An arginine near the start of a helix is the most distinctive residue of this site, with a phenylalanine beside it and loops close by. It belongs to a helix-turn-helix domain-containing protein from Oscillospiraceae, and the sequence shown may be just one domain of that protein. The binder is an antibody Fv. Every structure and binding outcome described here is predicted by computation, and none is measured.

Target: MRSFSLRFFGQRLLALRQEQHLTQKAMAEYLGCTASNYQKMEYGQVNVSASTLAALSARFSVSTDYLLGLSDQR

Starting design: VH: EVQLQESGAELMKPGASVKISCKATGYNIAEDYTEWIKQRPGHSLEWIGEILPGLGQIYYNEKVKGKVTFTADASSNTAYMQLSSLTSEDSAVYYCARARSAIDYWGQGTTLTVSS VL: DIELTQSPATLSVTPGDSVSLSCRASQSVSIYLHWYQQKSHESPRLLIKYATSRASGIPSRFSGSGSGTDFTLSINSVETEDFGVYFCQQMSSPPITFGGGTKLDIK

Modelled complex:
Amino acid sequence: MRSFSLRFFGQRLLALRQEQHLTQKAMAEYLGCTASNYQKMEYGQVNVSASTLAALSARFSVSTDYLLGLSDQR
Amino acid sequence: EVQLQESGAELMKPGASVKISCKATGYNIAEDYTEWIKQRPGHSLEWIGEILPGLGQIYYNEKVKGKVTFTADASSNTAYMQLSSLTSEDSAVYYCARARSAIDYWGQGTTLTVSS
Amino acid sequence: DIELTQSPATLSVTPGDSVSLSCRASQSVSIYLHWYQQKSHESPRLLIKYATSRASGIPSRFSGSGSGTDFTLSINSVETEDFGVYFCQQMSSPPITFGGGTKLDIK
């Protein structure tokens, strides 16, 4: 079983954003944060709250386990 | 200017342990990932793992689990990698490096030689 | 683990030639493919990130292309300073892995 990695959470987030052709600015607006803070999420340099994780799960229609890299099943 | 300065070359005997240091200047190691990479002669680069000290994030390649330990000292802005139970397979150049998106800055490398 | 296969293993050229180096991944790495140059007795140096983006200070004769599983590093008009080993590296999923390298030699 894969252990959690904040870096790979961030990279999976970046990949989902690019699949949807969204800008980092658009994601920051959706989450109610600065574009700089959103970019740090994609770099794995900040933690996200549970409510942010839930919002991302809803935005991309993927499981939280997928976002966290604990499963490859969306 | 960003720089990573590693500790000097090491000559070690099998079974010993060694601690390689990686002093950063130009950025705060607590806020960035430090990567550790092994390069043996005639082999490709091998990722050992990474540490983000400020958030307590450590990730080891499963192939080296139990062999390596990462630590960091924020007051000296220095990351460390300890290798234990050394064998000849551990003889290599070891790099520390910084990665934000890709690995953008590399240390000069530490040559470790393990011989009987 | 995602395996990266680089070809050719060695490429011998004359300065001024244009070359293409291949990196193939065992499964999709999306755009998380980076290229590094390592000259003799030196540390690796980042050339291309995210398959296509040149790192700061990298000459425009270097370019990258591809996505998914097939990637190419192109060097237009090789210069004498370009000889060395080139590695691709994926960061799509752990563990981070590198290709075996392509040695660019003077003919």

Residues are numbered sequentially along each chain, without a standard antibody scheme. At the start, the target's arginine, R7, forms salt bridges with heavy-chain E35 and E50 and hydrogen-bonds to the backbone of heavy-chain A99, while heavy-chain Y33 lies against it. Heavy-chain CDR-H2 reaches target S5, L6 and V46. The light chain covers target F8 and the helical residues Q11, L14 and A15. Each trial makes one or more swaps in the working design, meaning the best design so far, and is judged against it.

Q: In trial 1, is light-chain Y32F likely to make the binder stickier toward the target?

A: Yes, likely stickier. This CDR-L1 tyrosine packs against target Q11, L14 and A15 and hydrogen-bonds to the backbone of Q11 and A15. Phenylalanine gives up those bonds but keeps the packing. The ring therefore seems to be the useful part here, perhaps because a helix backbone already satisfies most of its own hydrogen bonds. Y32F joins the working design.

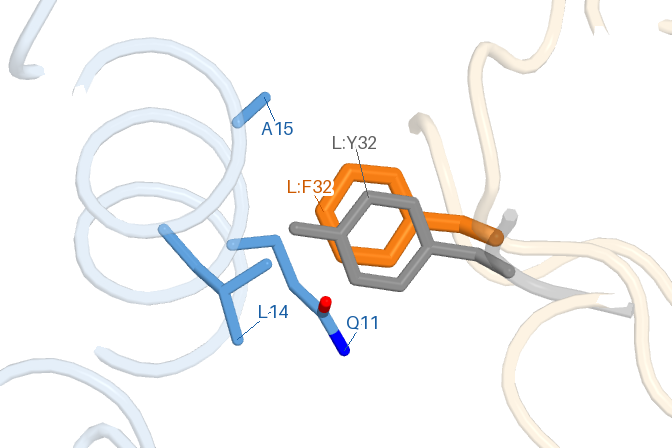
Light-chain Y32F beside target Q11, L14 and A15, with the old side chain in gray, the new one in orange and target residues in blue. These views use one predicted model apiece and draw its polar contacts as dashes; the description keeps to bonds found in a majority of the models.

Q: In trial 2, does heavy-chain E50R damage the interface?

A: Yes, binding likely suffers badly. The CDR-H2 glutamate lies against target R7 and forms a salt bridge with it. With arginine in its place, the complex cannot be modelled with confidence, so there are no new contacts to trust. Repulsion between the positive side chains is a reasonable inference. The glutamate stays.

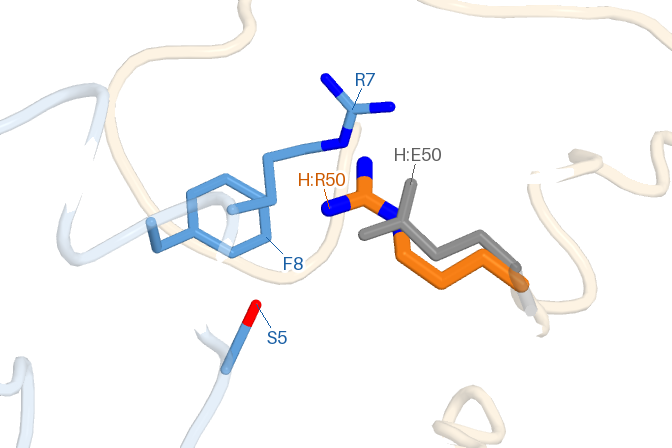
Heavy-chain E50R, laid onto the earlier design's pose, with target S5, R7 and F8.

Q: In trial 3, is heavy-chain Y33T an improvement or a regression over the working design?

A: A predicted regression. The CDR-H1 tyrosine rests on target R7 and G44 and hydrogen-bonds to the backbone of both, whereas the short threonine only grazes R7. Heavy-chain E50 also stops packing on R7, heavy-chain A99 loses its bond to it, and heavy-chain L55 leaves target V46. The large ring appears to support neighboring contacts as well as its own, and it is retained.

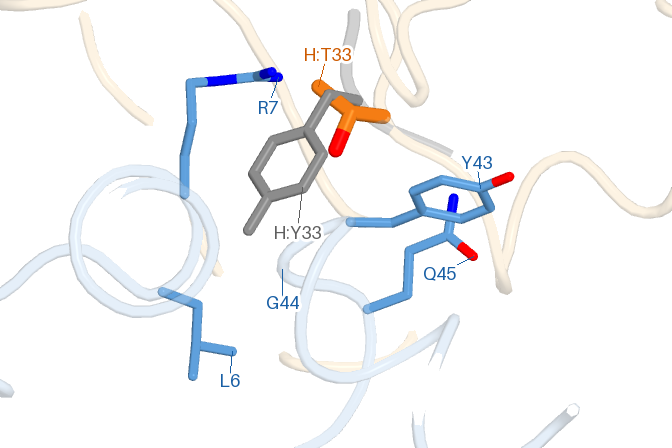
Heavy-chain Y33T with target L6, R7, Y43, G44 and Q45.

Q: Judge light-chain S93G in trial 4: does binding to the target drop?

A: No, it is predicted to hold steady. Serine and glycine at this CDR-L3 position both make only glancing contact with target F8, so removing the side chain probably costs little. The working design is unchanged.

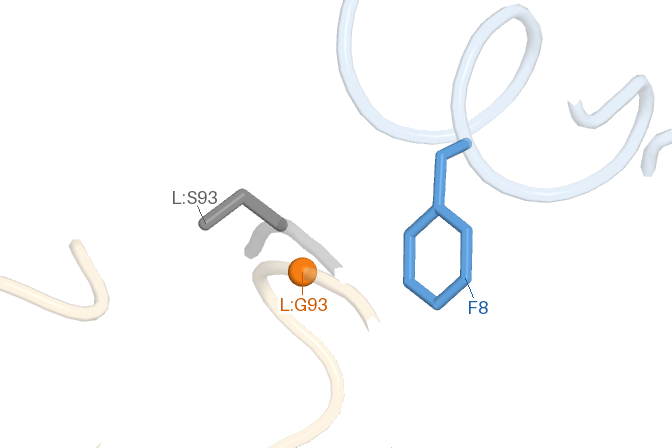
Light-chain S93G with target F8.

Q: In trial 5, would heavy-chain Y59I with light-chain S92T/I96L bind any differently from the working design?

A: Yes, more weakly in the prediction. Heavy-chain Y59, in CDR-H2, packs on target S5, while isoleucine merely brushes S5 and F8. The CDR-L3 swaps change little: light-chain T92 remains at the fringe, and L96 packs on target F8 as I96 does. Elsewhere, heavy-chain Q57 loses its packing on target L6 and heavy-chain A99 its bond to R7. The missing tyrosine ring is a plausible cause, but the trial does not isolate it. None of these swaps is kept.

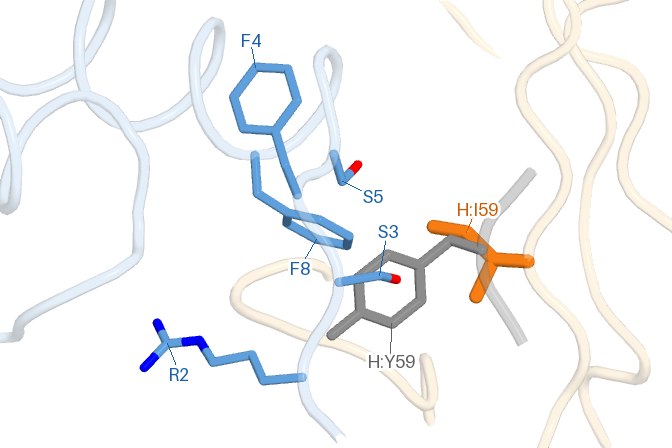
Heavy-chain Y59I with target R2, S3, F4, S5 and F8.

Q: In trial 6, is binding increased, decreased or unchanged by heavy-chain E50Q with light-chain M91H?

A: Decreased, by a large predicted margin. Glutamine reduces the heavy-chain salt bridge with target R7 to a neutral hydrogen bond. In CDR-L3, light-chain M91 packs on R7 in the working design. Histidine does too, adding a hydrogen bond to R7, packing on Q11 and a bond from its backbone to Q11. However, heavy-chain Q57, Y59 and A99 lose contacts with target L6, S5 and R7, respectively. The new polar contacts may be poor compensation for the lost charge pairing, though either swap could be responsible. Both are discarded.

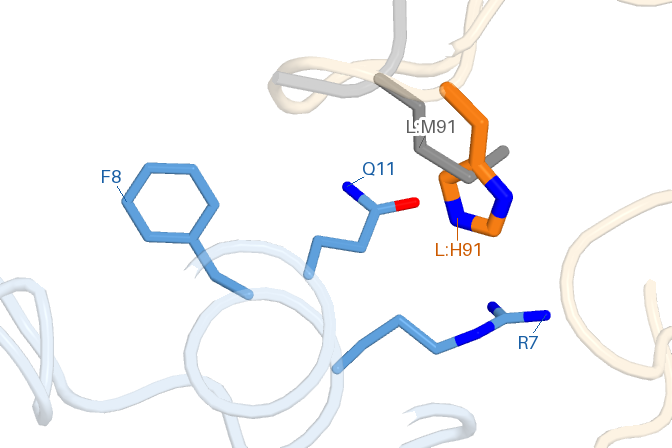
Light-chain M91H with target R7, F8 and Q11.

Q: In trial 7, is heavy-chain E35Y likely to make the binder stickier?

A: No, likely less sticky. The CDR-H1 glutamate's salt bridge with target R7 becomes a tyrosine hydrogen bond, and heavy-chain Y59 slips off target S5. A compact acid probably suits this spot beside the arginine better than a bulky neutral ring. E35 remains.

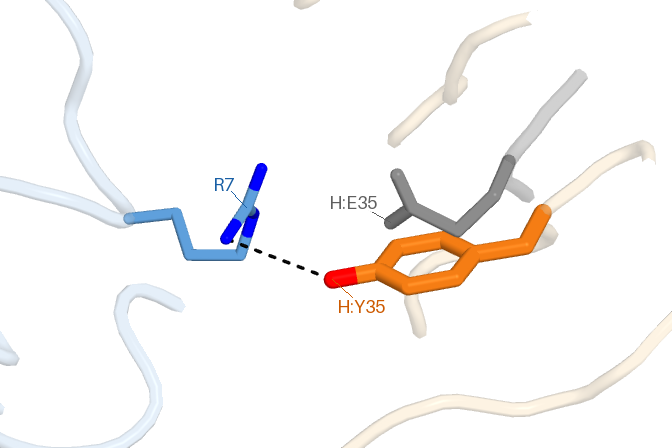
Heavy-chain E35Y with target R7.

Q: In trial 8, does heavy-chain L55S with light-chain F32Y damage the interface?

A: Yes, binding likely suffers greatly. Heavy-chain L55, in CDR-H2, makes a hydrophobic contact with target V46. The small, polar serine loses it and only skims L6 and N47. Light-chain Y32 regains its bonds to the backbone of target Q11 and A15, and packs on Q11 and L14 but no longer on A15. That swap reverses the gain of trial 1, so the loss of leucine may explain only part of the decline. The working design stands.

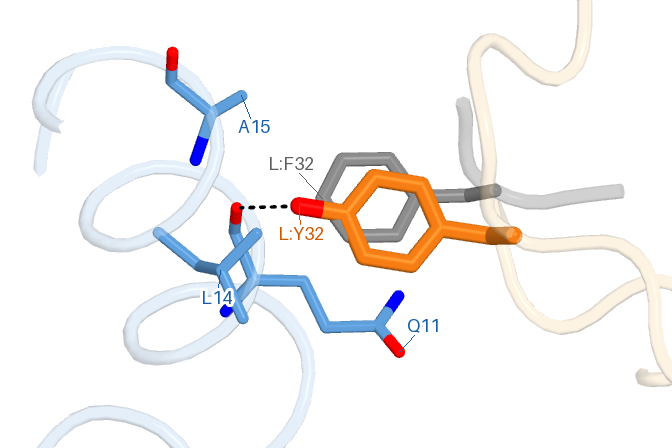
Light-chain F32Y with target Q11, L14 and A15.

Q: In trial 9, is heavy-chain L55F an improvement or a regression?

A: A regression, as modelled. Leucine rests on target V46, while phenylalanine spreads across L6, Q45, V46 and N47. Heavy-chain Y59 gains a bond to the backbone of target F4, but heavy-chain A99 loses its bond to R7. The bigger ring may shift the binder's seating, and broader contact evidently need not mean a better fit. Leucine is kept.

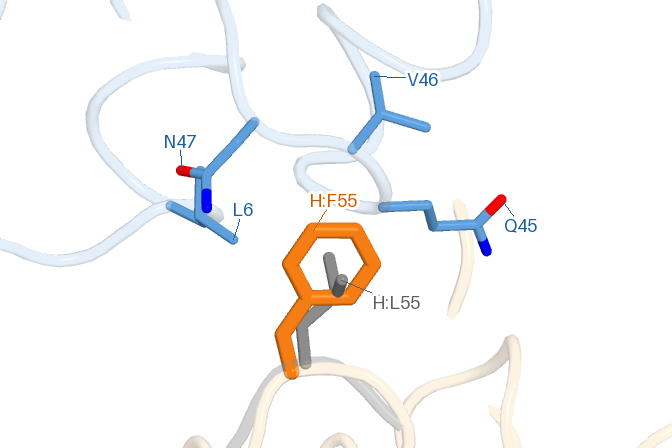
Heavy-chain L55F with target L6, Q45, V46 and N47.

Q: Judge heavy-chain L52M with light-chain I31S in trial 10: does binding drop?

A: No, it holds steady in the prediction. Heavy-chain L52, in CDR-H2, only grazes target G44 and Q45. Methionine packs on Q45, and heavy-chain L55 now does too. In CDR-L1, light-chain serine replaces faint contact with target L14 and Q18 with a hydrogen bond to Q18. These additions bring no clear benefit, possibly because exposed glutamines are already well served by water. Neither swap is carried forward.

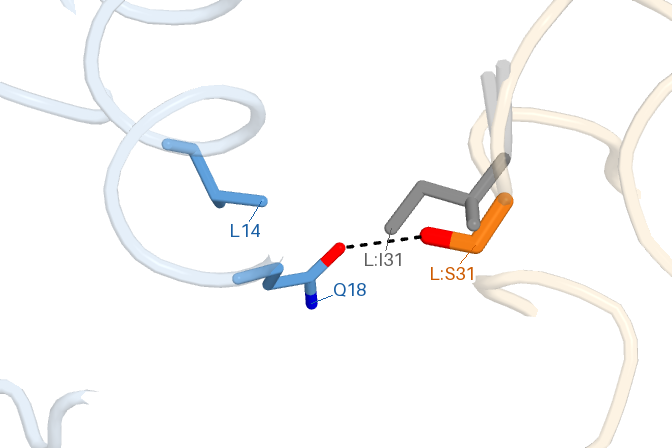
Light-chain I31S with target L14 and Q18.

Q: In trial 11, would heavy-chain E50W/Q57I with light-chain S92W bind any differently?

A: No, essentially no differently in the model. Heavy-chain W50 gives up the salt bridge but packs on target R7 and F8. Heavy-chain I57, in CDR-H2, still packs on target L6 but cannot bond to its backbone as glutamine does. Light-chain W92 stays peripheral despite its size. Heavy-chain Y33 loses its bond to the R7 backbone, and heavy-chain L55 and Y59 lose their packing on target V46 and S5.

Aromatic rings can interact favorably with both arginine and phenylalanine, so tryptophan may offset these losses. The acid at heavy-chain 50 is thus replaceable, at least in this combination. With no gain, the working design stays as it is.

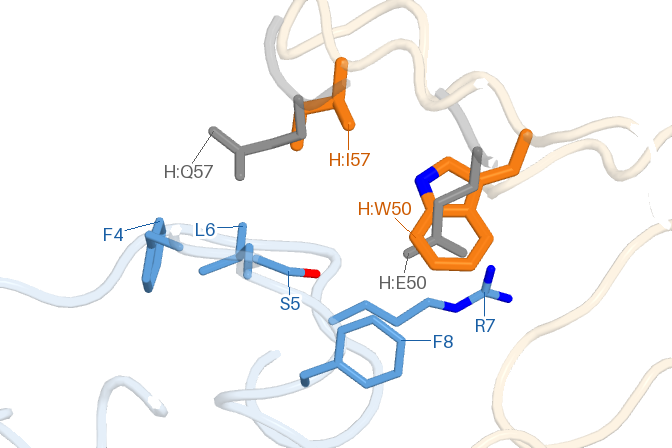
Heavy-chain E50W/Q57I with target F4, S5, L6, R7 and F8.

Q: In trial 12, is binding increased, decreased or unchanged by heavy-chain Y33L/Y59I with light-chain S93I?

A: Sharply decreased, the prediction says. Heavy-chain L33 still packs on target R7, but loses the tyrosine's contact with G44 and its bonds to the target backbone. Heavy-chain I59 keeps the packing on target S5 this time, and light-chain I93, like serine, hardly meets F8. As in trial 3, heavy-chain E50 loses its packing on R7 and heavy-chain A99 its bond. That echo points toward heavy-chain 33, although the other swaps may contribute. All are dropped.

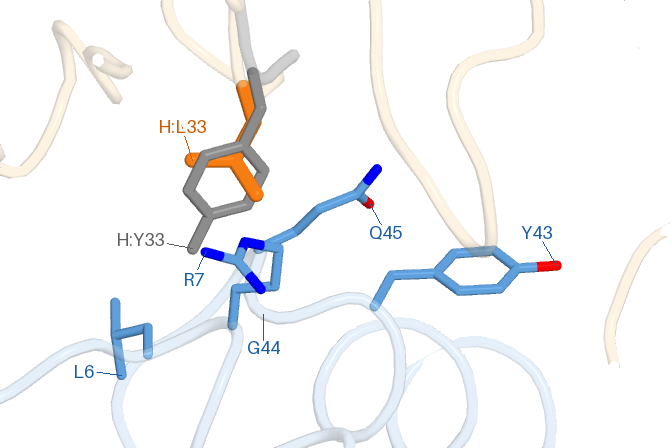
Heavy-chain Y33L with target L6, R7, Y43, G44 and Q45.

Q: In trial 13, is light-chain I96T likely to make the binder stickier?

A: No, binding is likely unchanged. Isoleucine packs on target F8, while the smaller, more polar threonine has no consistent contact with the target. This packing seems dispensable, perhaps because light-chain P94 also covers F8. The working design keeps I96.

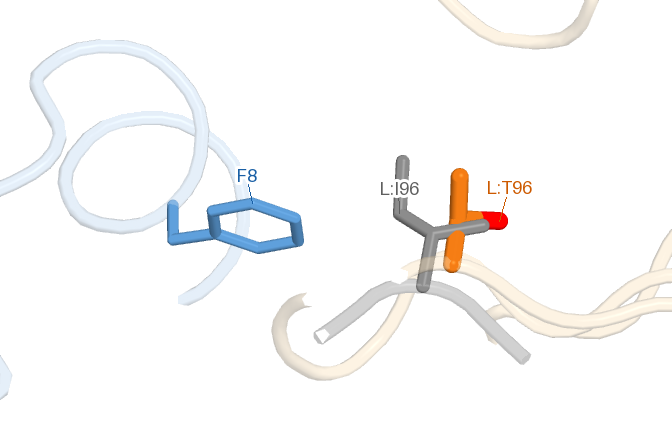
Light-chain I96T with target F8.

Q: In trial 14, does heavy-chain Y33W with light-chain M91L/P94F damage the interface?

A: No, it likely benefits binding. Heavy-chain W33 preserves the packing on target R7 and the bond to the G44 backbone, though not the bond to the R7 backbone. Light-chain L91 extends methionine's contact with R7 to F8 and Q11, and its backbone bonds to Q11. In CDR-L3, light-chain F94 reaches target S5 as well as F8, where proline meets only F8.

In CDR-H3, the backbone bond to R7 passes from heavy-chain A99 to S101. Heavy-chain Q57 stops packing on target L6, and light-chain F32 on L14. Fuller enclosure of R7 and F8 plausibly outweighs these losses, but no single swap can be credited. All three enter the working design.

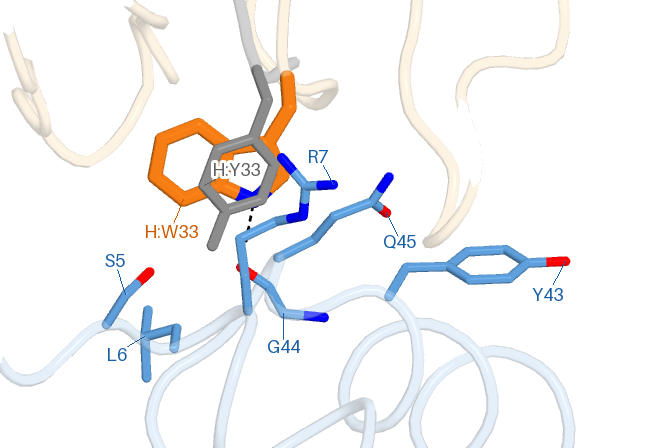
Heavy-chain Y33W with target S5, L6, R7, Y43, G44 and Q45.

Q: In trial 15, is light-chain S92A an improvement or a regression?

A: Neither; it is predicted to perform on par. Serine only brushes target F8, and alanine only brushes F8 and Q11, suggesting that the hydroxyl contributes little. Serine stays.

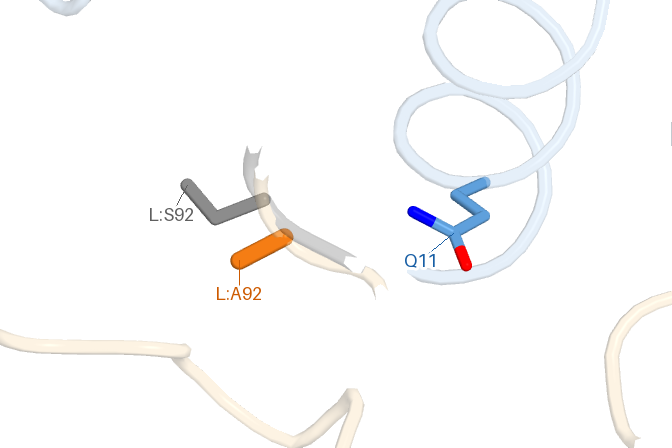
Light-chain S92A with target Q11.

Q: Judge heavy-chain I29V with light-chain F32Y in trial 16: does binding drop?

A: No, it is predicted to climb. Heavy-chain 29, in CDR-H1, has no lasting target contact as either isoleucine or valine. Light-chain Y32 packs on target Q11 and A15 just as phenylalanine does, without recovering its earlier hydrogen bonds. The contacts do not explain the gain, and the swaps are not tested apart in this design. Both are kept.

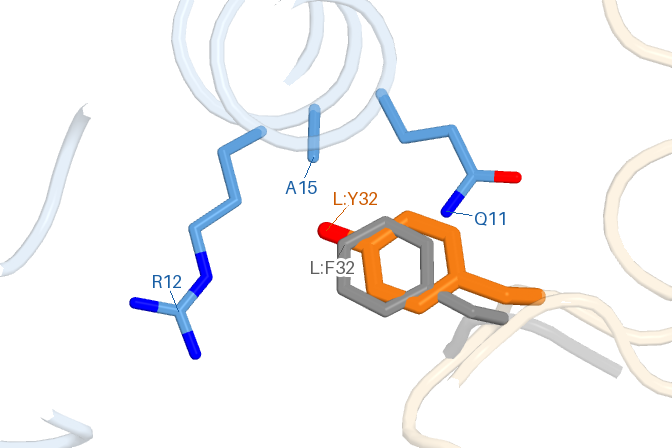
Light-chain F32Y with target Q11, R12 and A15.

The design from trial 16 is the best overall, and its predicted binding is far better than that of the starting design, with a confidently modelled interface. It carries heavy-chain I29V/Y33W and light-chain M91L/P94F, with light-chain 32 back at its original tyrosine.

Final design: VH: EVQLQESGAELMKPGASVKISCKATGYNVAEDWTEWIKQRPGHSLEWIGEILPGLGQIYYNEKVKGKVTFTADASSNTAYMQLSSLTSEDSAVYYCARARSAIDYWGQGTTLTVSS VL: DIELTQSPATLSVTPGDSVSLSCRASQSVSIYLHWYQQKSHESPRLLIKYATSRASGIPSRFSGSGSGTDFTLSINSVETEDFGVYFCQQLSSFPITFGGGTKLDIK

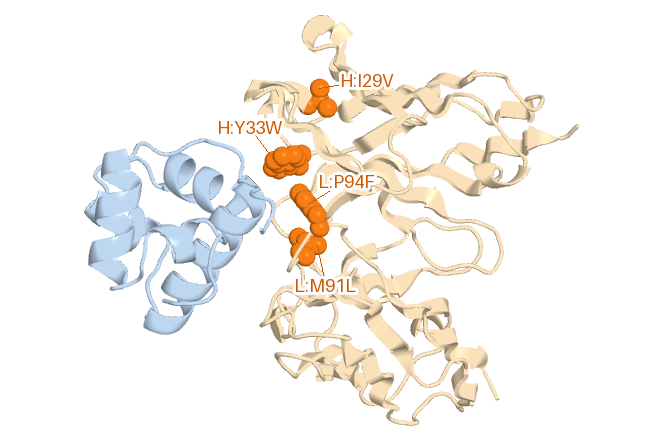
The whole final complex, with the target in pale blue, the binder in pale orange and side chains that differ from the start as orange spheres.

The predictions favor a binder that surrounds target R7 with negative charge and close packing. Heavy-chain E35 and E50 supply the charge, and a CDR-H3 backbone group adds a hydrogen bond. Heavy-chain 33 does best as a large aromatic, tyrosine or tryptophan, that lies on R7 and bonds to the backbone of target G44. Light-chain L91 and F94, adopted together with heavy-chain W33, provide nonpolar cover around R7 and F8.

Around that center, the predictions favor leucine at heavy-chain 55 against target V46, tyrosine at heavy-chain 59 beside target F4 and S5, and an aromatic ring at light-chain 32 on target Q11 and A15. Whether that ring should carry a hydroxyl seems to depend on the rest of the design. The final model also has heavy-chain D32 and L52 meeting target Q45, heavy-chain R100 against Y43, and light-chain Y50 against Q11 and L14, though no trial isolates their value. Light-chain 92, 93 and 96 each accept a smaller side chain with little predicted effect.

The swaps to avoid, on these predictions, are arginine at heavy-chain 50, a smaller nonaromatic residue at heavy-chain 33 and phenylalanine at heavy-chain 55. Trading a salt bridge to target R7 for a neutral hydrogen bond is also disfavored. Among the variants that give up an acid there, only the one with tryptophan packed on R7 and F8 is predicted to hold its own.